The target here is an HPr family phosphocarrier protein from Desulfobacterales, and the chain shown may be one domain of it. HPr proteins pass phosphate along in bacterial sugar uptake and its regulation.

Target sequence: MRSPDMYSANVVVSNKLGLHARPAAQIAKRAERARAGVWLISGNEEADAKSVISILMLACQRGTVVTIRAEHRMDIEVLNNIKALIENDSL

The site is built largely from two helical stretches. One runs from A21 to R33 and carries the charged residues K29, E32 and R33; the other runs from V52 to M57 and offers the nonpolar V52, I53, L56 and M57. Between them lie the acidic strand residues E45, E46 and D48 and the loop residues K50 and S51.

The binder is a nanobody, numbered sequentially along its chain.

Starting sequence: QVQLQESGGGLVQPGGSLTLSCAASGYSISDAEMGWFRQAPGKENEGVAAIDPSGSSTTYADSVKGRFTISRDNAKDTVYLRMNSLKPEDTAIYYCASEYYNPETRESELYWGQGTQVTVSS

In the starting model, binder L110 (CDR3) rests on target I53, and binder E99 (CDR3) hydrogen-bonds to S51 and to the backbone of V52 and I53. Binder E33 (CDR1) bonds to S51 and S54, A50 and T59 (CDR2) touch M57, and E107 (CDR3) forms a salt bridge with K29. Every structure and every outcome below is computed by a model; none is measured in a laboratory.

What happens when two CDR3 residues are trimmed together, Y101F/R106G? The pair is predicted to be tolerated, with about the same binding, so the parent sequence stays. Y101 rests on target E32, and F101 loses that steady contact; residue 106 has none before or after. The contact with E32 is probably worth little here.

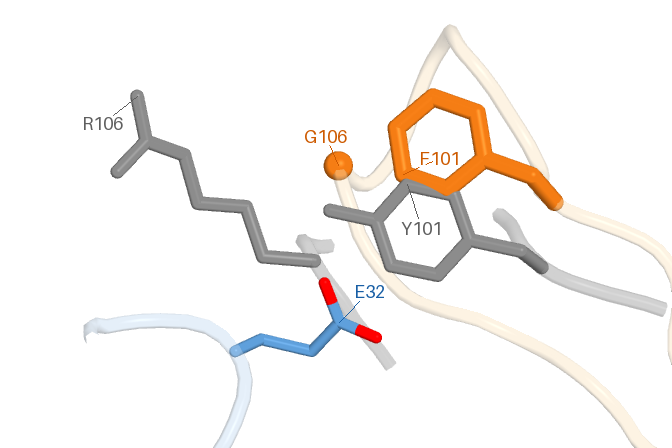
Close-up of Y101F and R106G near target E32, with the old side chains gray, the new ones orange and the target's residues blue. Here and below, any dashes link polar atoms that lie close in one sampled model; some don't hold up in repeat predictions, and the text doesn't count them.

Can CDR2 and CDR3 both take larger nonpolar groups, T59I/S108W? This double edit is a poorer predicted binder, and the parent sequence is kept. I59 still touches target M57, and W108 gains a hydrogen bond to E32. Elsewhere, however, binder E33 loses its bond to S51, and Y101 its contact with E32. Tryptophan's bulk may disturb its neighbors, though the pair can't be separated.

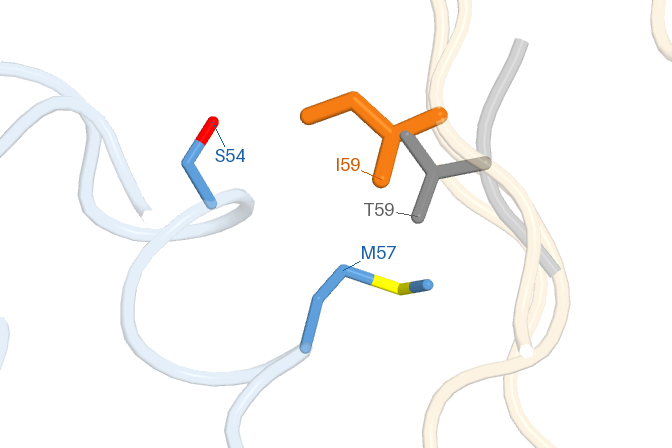
T59I, drawn with target S54 and M57.

How does CDR3 respond to a shorter acid and a larger ring, E99D/L110Y? The combination is predicted to be severely damaging and is dropped. E99 bonds to S51 and to the backbone of V52 and I53, while L110 covers I53; the model finds no reliable placement for either replacement. Aspartate keeps the charge but is shorter, and tyrosine brings a polar hydroxyl, so either could be at fault.

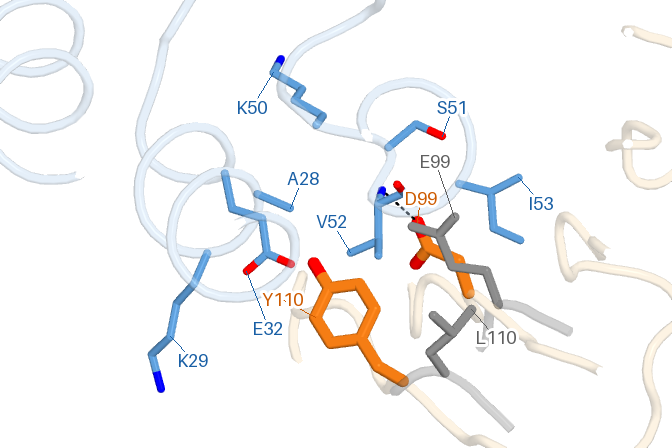
E99D and L110Y beside target residues including S51, V52 and I53.

And if L110Y is made alone? It is still expected to hurt binding badly, so the parent sequence keeps its leucine. This isolates position 110: the leucine's contact with target I53 gives way to a tyrosine that can't be placed with confidence. A larger, more polar side chain seems a poor match for this nonpolar patch.

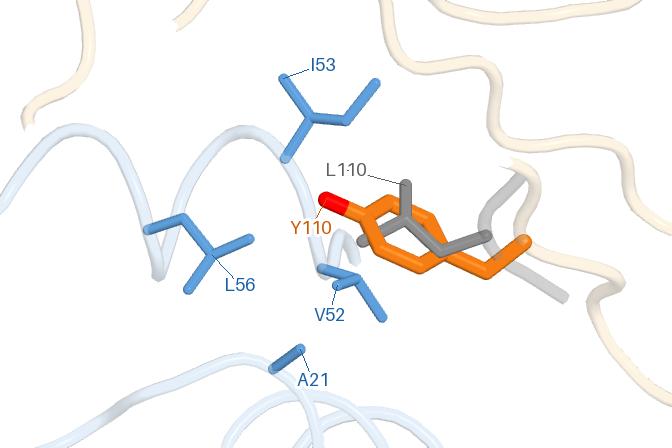
L110Y, with target A21, V52, I53 and L56.

Does position 101 need an aromatic ring at all, or will Y101I do? The edit is predicted to be tolerated, with no real change, and the parent sequence stands. The isoleucine leaves target E32 and leans on K50 instead. One modest contact appears to replace another.

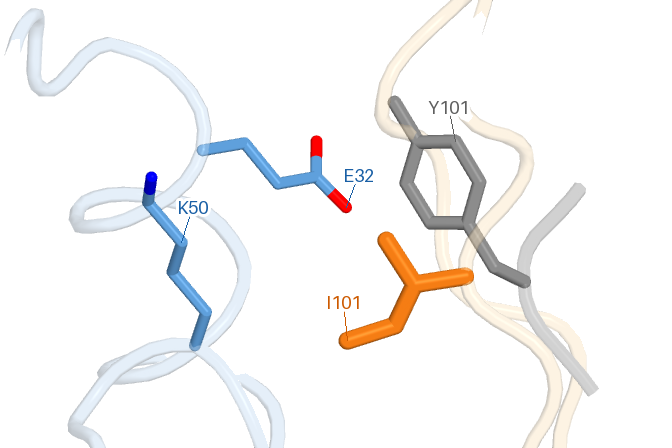
Y101I, with target E32 and K50.

What if both CDR3 anchors become small, E99S/L110A? This edit is a far poorer predicted binder, and it is set aside. Neither new side chain has a dependable position in the model. Serine lacks glutamate's charge and length, and alanine offers much less nonpolar surface to I53; the trial doesn't say which loss matters more.

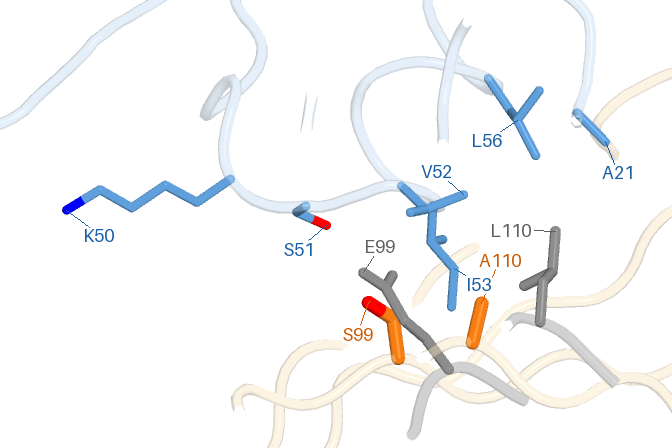
E99S and L110A, around target S51, V52 and I53.

Would slightly larger side chains help at two lightly touching CDR3 positions, S98N/S108M? Together they are expected to hurt, and the parent sequence is unchanged. N98 only grazes target I53, as S98 does, and M108 makes only light contact with E32, K50 and V52. Y101 also loses its contact with E32, but that looks harmless in other trials, so the contacts don't really explain the drop.

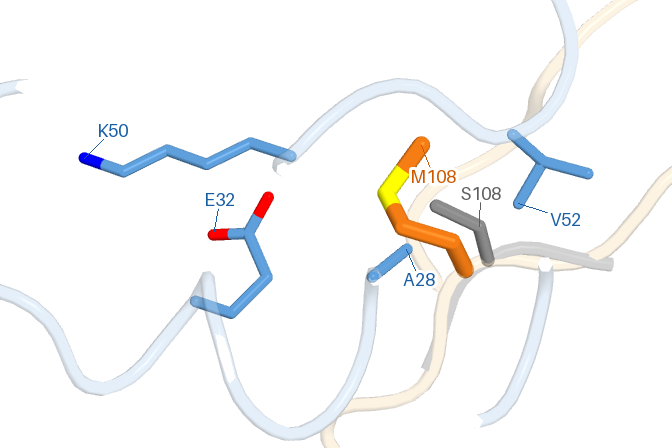
S108M, with target A28, E32, K50 and V52.

Can CDR1 give up an acid while CDR3 gains a base, E33I/Y100R? The pair is predicted to be advantageous and becomes the new parent sequence. E33 loses its hydrogen bonds to target S51 and S54, yet I33 keeps the contact with I53. Residue 100 touches nothing steadily before or after. A nonpolar side chain may simply suit I53 better than a charged one, though R100's share is unknown.

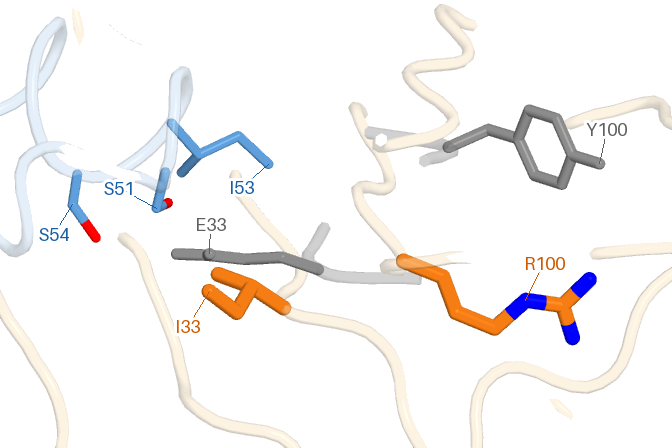
E33I and Y100R, with target S51, I53 and S54.

With isoleucine now at position 33, what does a large aromatic do there, I33W? It is a better predicted binder again, and W33 is carried forward. Where I33 meets only target I53, W33 reaches S51, I53 and S54, and binder E107 gains a packing contact with K29. The wider aromatic surface is the likely reason, since this edit stands alone.

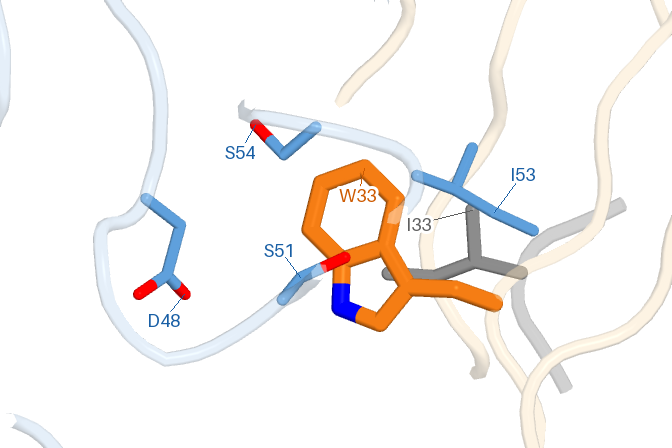
I33W, with target D48, S51, I53 and S54.

Can E99 be swapped for a smaller polar residue if its neighbor grows, A97V/E99T? This is predicted to be strongly damaging, and the parent sequence holds. V97 makes fuller contact with target I53, but T99 loses the hydrogen bonds to S51 and to the backbone of V52 and I53. W33 also lets go of I53 and S54, and A50 moves from M57 to I53. Losing glutamate's charge and bonds is a plausible cause, though A97V may contribute.

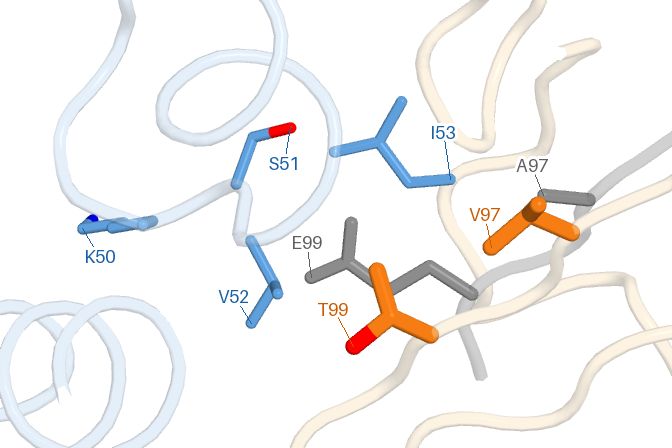
A97V and E99T, with target K50, S51, V52 and I53.

How much does the methyl group of T59 in CDR2 matter, judged by T59S? Hardly at all: the edit is predicted to be tolerated, at about the same level, and is not adopted. Serine touches target M57 more lightly than threonine does, so this contact probably contributes little.

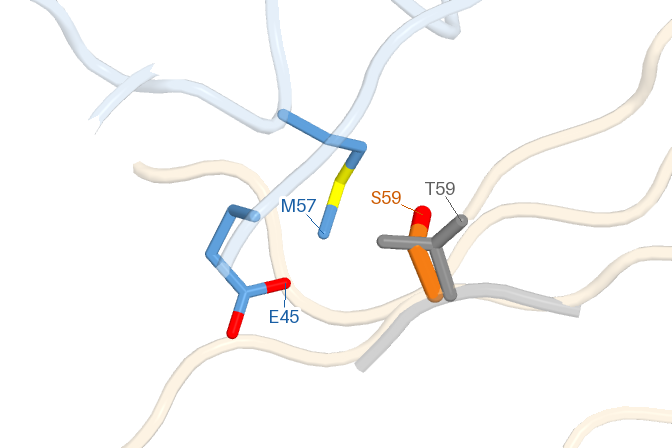
T59S, with target E45 and M57.

Could a smaller nonpolar residue replace the tryptophan while an acid enters CDR3, W33L/S98D? The pair is expected to hurt severely, and W33 stays in the parent sequence. L33 keeps target I53 but loses S51 and S54, while D98 still only skims I53. The lost aromatic surface and the new charge beside a nonpolar residue are both reasonable suspects.

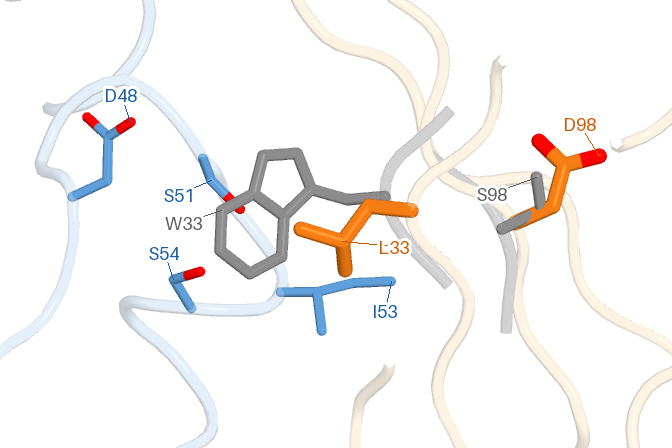
W33L and S98D, with target D48, S51, I53 and S54.

What do two phenylalanines do in CDR3, Y101F/S108F? They are predicted to be advantageous, and both join the parent sequence. S108 only brushes target K50 and V52, whereas F108 spreads over A28, K29, E32 and V52. F101 settles on E32, R106 comes near the like-charged R33, and W33 gives up I53. The broad contact of F108 is the likelier source of the gain, since Y101F changes little when paired with R106G, but this trial doesn't isolate it.

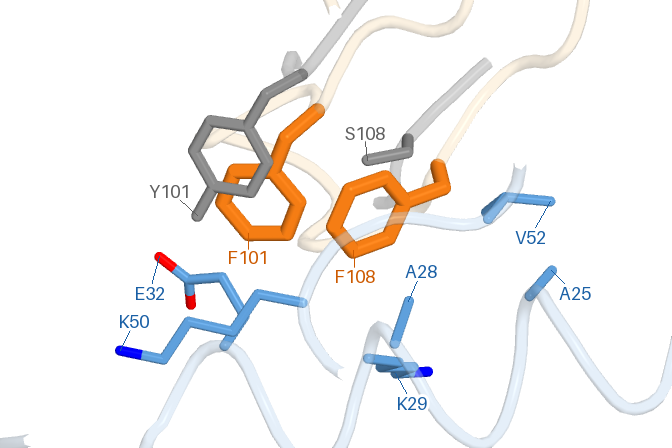
Y101F and S108F, with target residues including A28, K29, E32 and V52.

Will CDR3 accept two prolines, R106P/L110P? It is a far poorer predicted binder, and the parent sequence remains. R106 forms a salt bridge with target E32 and lies against R33; P106 has no steady contact. P110 still meets V52 and I53, but E99 loses V52, F101 loses E32, and E107 no longer packs against K29. Losing the arginine's charge may be part of the cost, but the two edits can't be told apart.

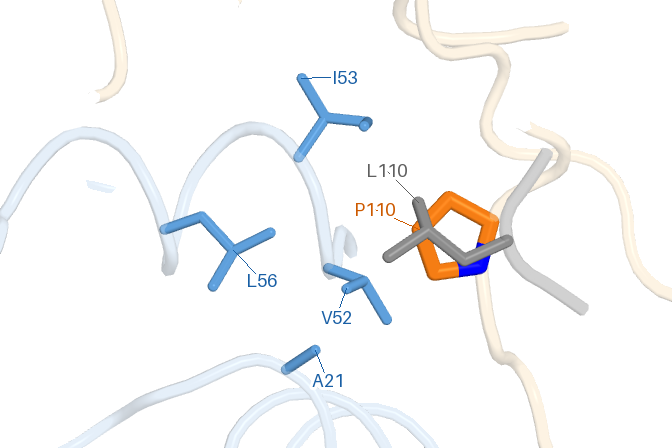
L110P, with target A21, V52, I53 and L56.

Is F108 useful for its ring or just for being nonpolar, as S98N/F108I might show? The double edit is expected to hurt, and F108 is retained. I108 holds target A28 and V52 but drops K29 and E32, while N98 skims I53 just as S98 does. The smaller, non-aromatic side chain covers less, which may explain the loss, though S98N could share the blame.

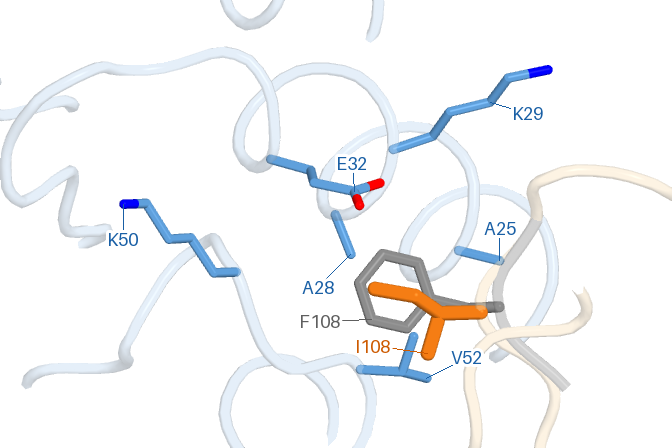
F108I, with target A25, A28, K29, E32, K50 and V52.

What follows from enlarging CDR2 and adding a polar ring to CDR3, A50L/L110H? The result is predicted to be severely damaging, so the parent sequence is untouched. A50 touches target M57 and L110 covers V52 and I53, yet neither replacement finds a trustworthy position. Histidine is more polar than leucine and probably suits this patch poorly; A50L can't be judged separately.

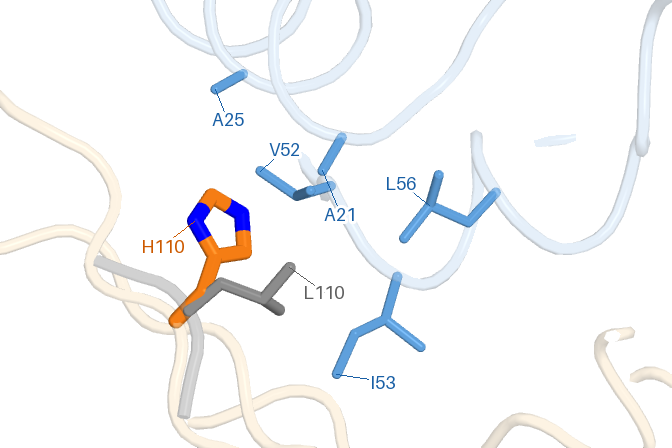
L110H laid onto the earlier design's pose, with target A21, A25, V52, I53 and L56.

Might a tyrosine stand in for the glutamate beside a small polar partner, E99Y/L110S? This is a much poorer predicted binder and goes no further. Both side chains lose any reliable placement. Tyrosine lacks glutamate's charge, and serine lacks leucine's nonpolar surface, so each edit plausibly contributes.

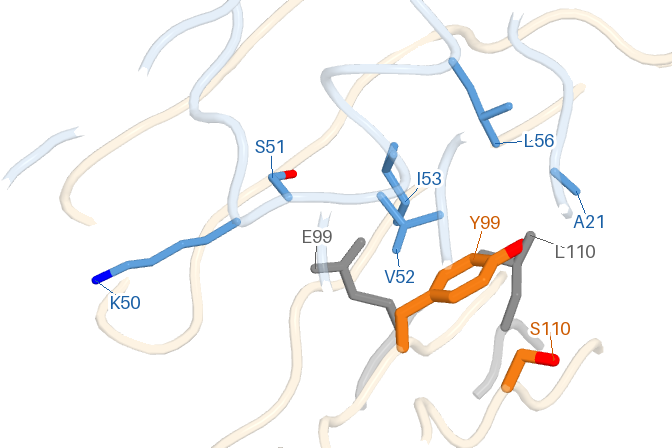
E99Y and L110S, around target S51, V52 and I53.

Do small changes at the lightly touching residues matter, A97G/S98N? They are expected to hurt, and the parent sequence keeps A97 and S98. Both positions graze target I53 before and after, and W33 even regains a contact with I53. The contacts leave this result unexplained.

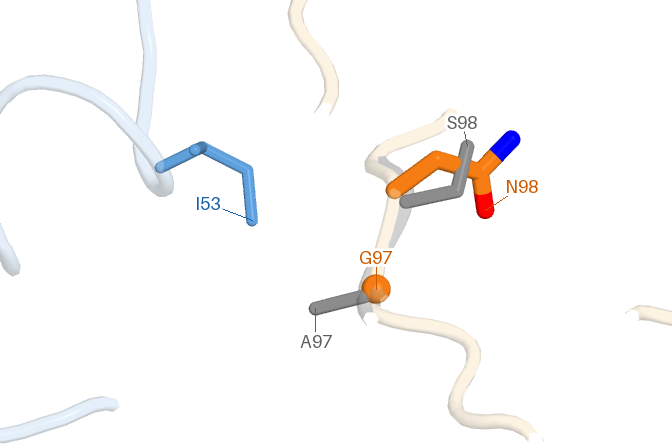
A97G and S98N, with target I53.

Finally for this pair of positions, what does F101Y/L110N do? It is predicted to be strongly damaging, and the parent sequence stands. F101 rests on target E32 and L110 on V52 and I53; neither new side chain is placed with confidence. Since position 101 tolerates change elsewhere, the polar asparagine at 110 is the likelier problem.

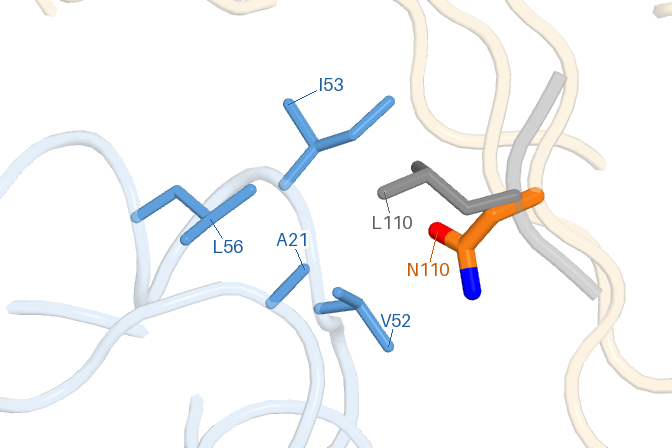
L110N laid onto the earlier design's pose, with target A21, V52, I53 and L56.

The overall best is therefore the parent sequence carrying E33W/Y100R/Y101F/S108F, a far better predicted binder than the starting design.

Final sequence: QVQLQESGGGLVQPGGSLTLSCAASGYSISDAWMGWFRQAPGKENEGVAAIDPSGSSTTYADSVKGRFTISRDNAKDTVYLRMNSLKPEDTAIYYCASERFNPETREFELYWGQGTQVTVSS

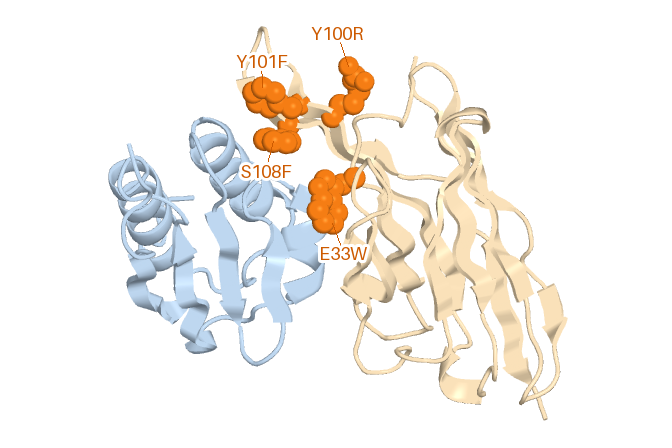
The whole final complex, with the target pale blue, the binder pale orange, and the side chains that differ from the start as orange spheres.

What does this target want from a binder? The predictions favor a nonpolar center flanked by well-placed charge. At position 110, they favor leucine against V52 and I53: tyrosine alone fails badly, and alanine, proline, histidine, serine and asparagine all fail in company with other edits. At 99, they favor glutamate, which bonds to S51 and the backbone of V52 and I53; aspartate, serine, threonine and tyrosine all do much worse, though never tested alone.

At 33, a broad aromatic is favored, with tryptophan ahead of isoleucine. At 108, phenylalanine looks best, lying across A28, K29, E32 and V52, while tryptophan, methionine and isoleucine appear only in poorer pairs. Around this core, E107 pairs with K29, R106 with E32, and the framework's K65 with E45, matching opposite charges.

Positions 59 and 101 look forgiving: T59S and Y101I alone change little. Position 100 makes no steady contact, so the value of its arginine is open. The predictions advise against polar or undersized replacements at 110 and against giving up the glutamate at 99. They also urge caution at 97 and 98, where every pair tried does worse, even when the contacts don't show why.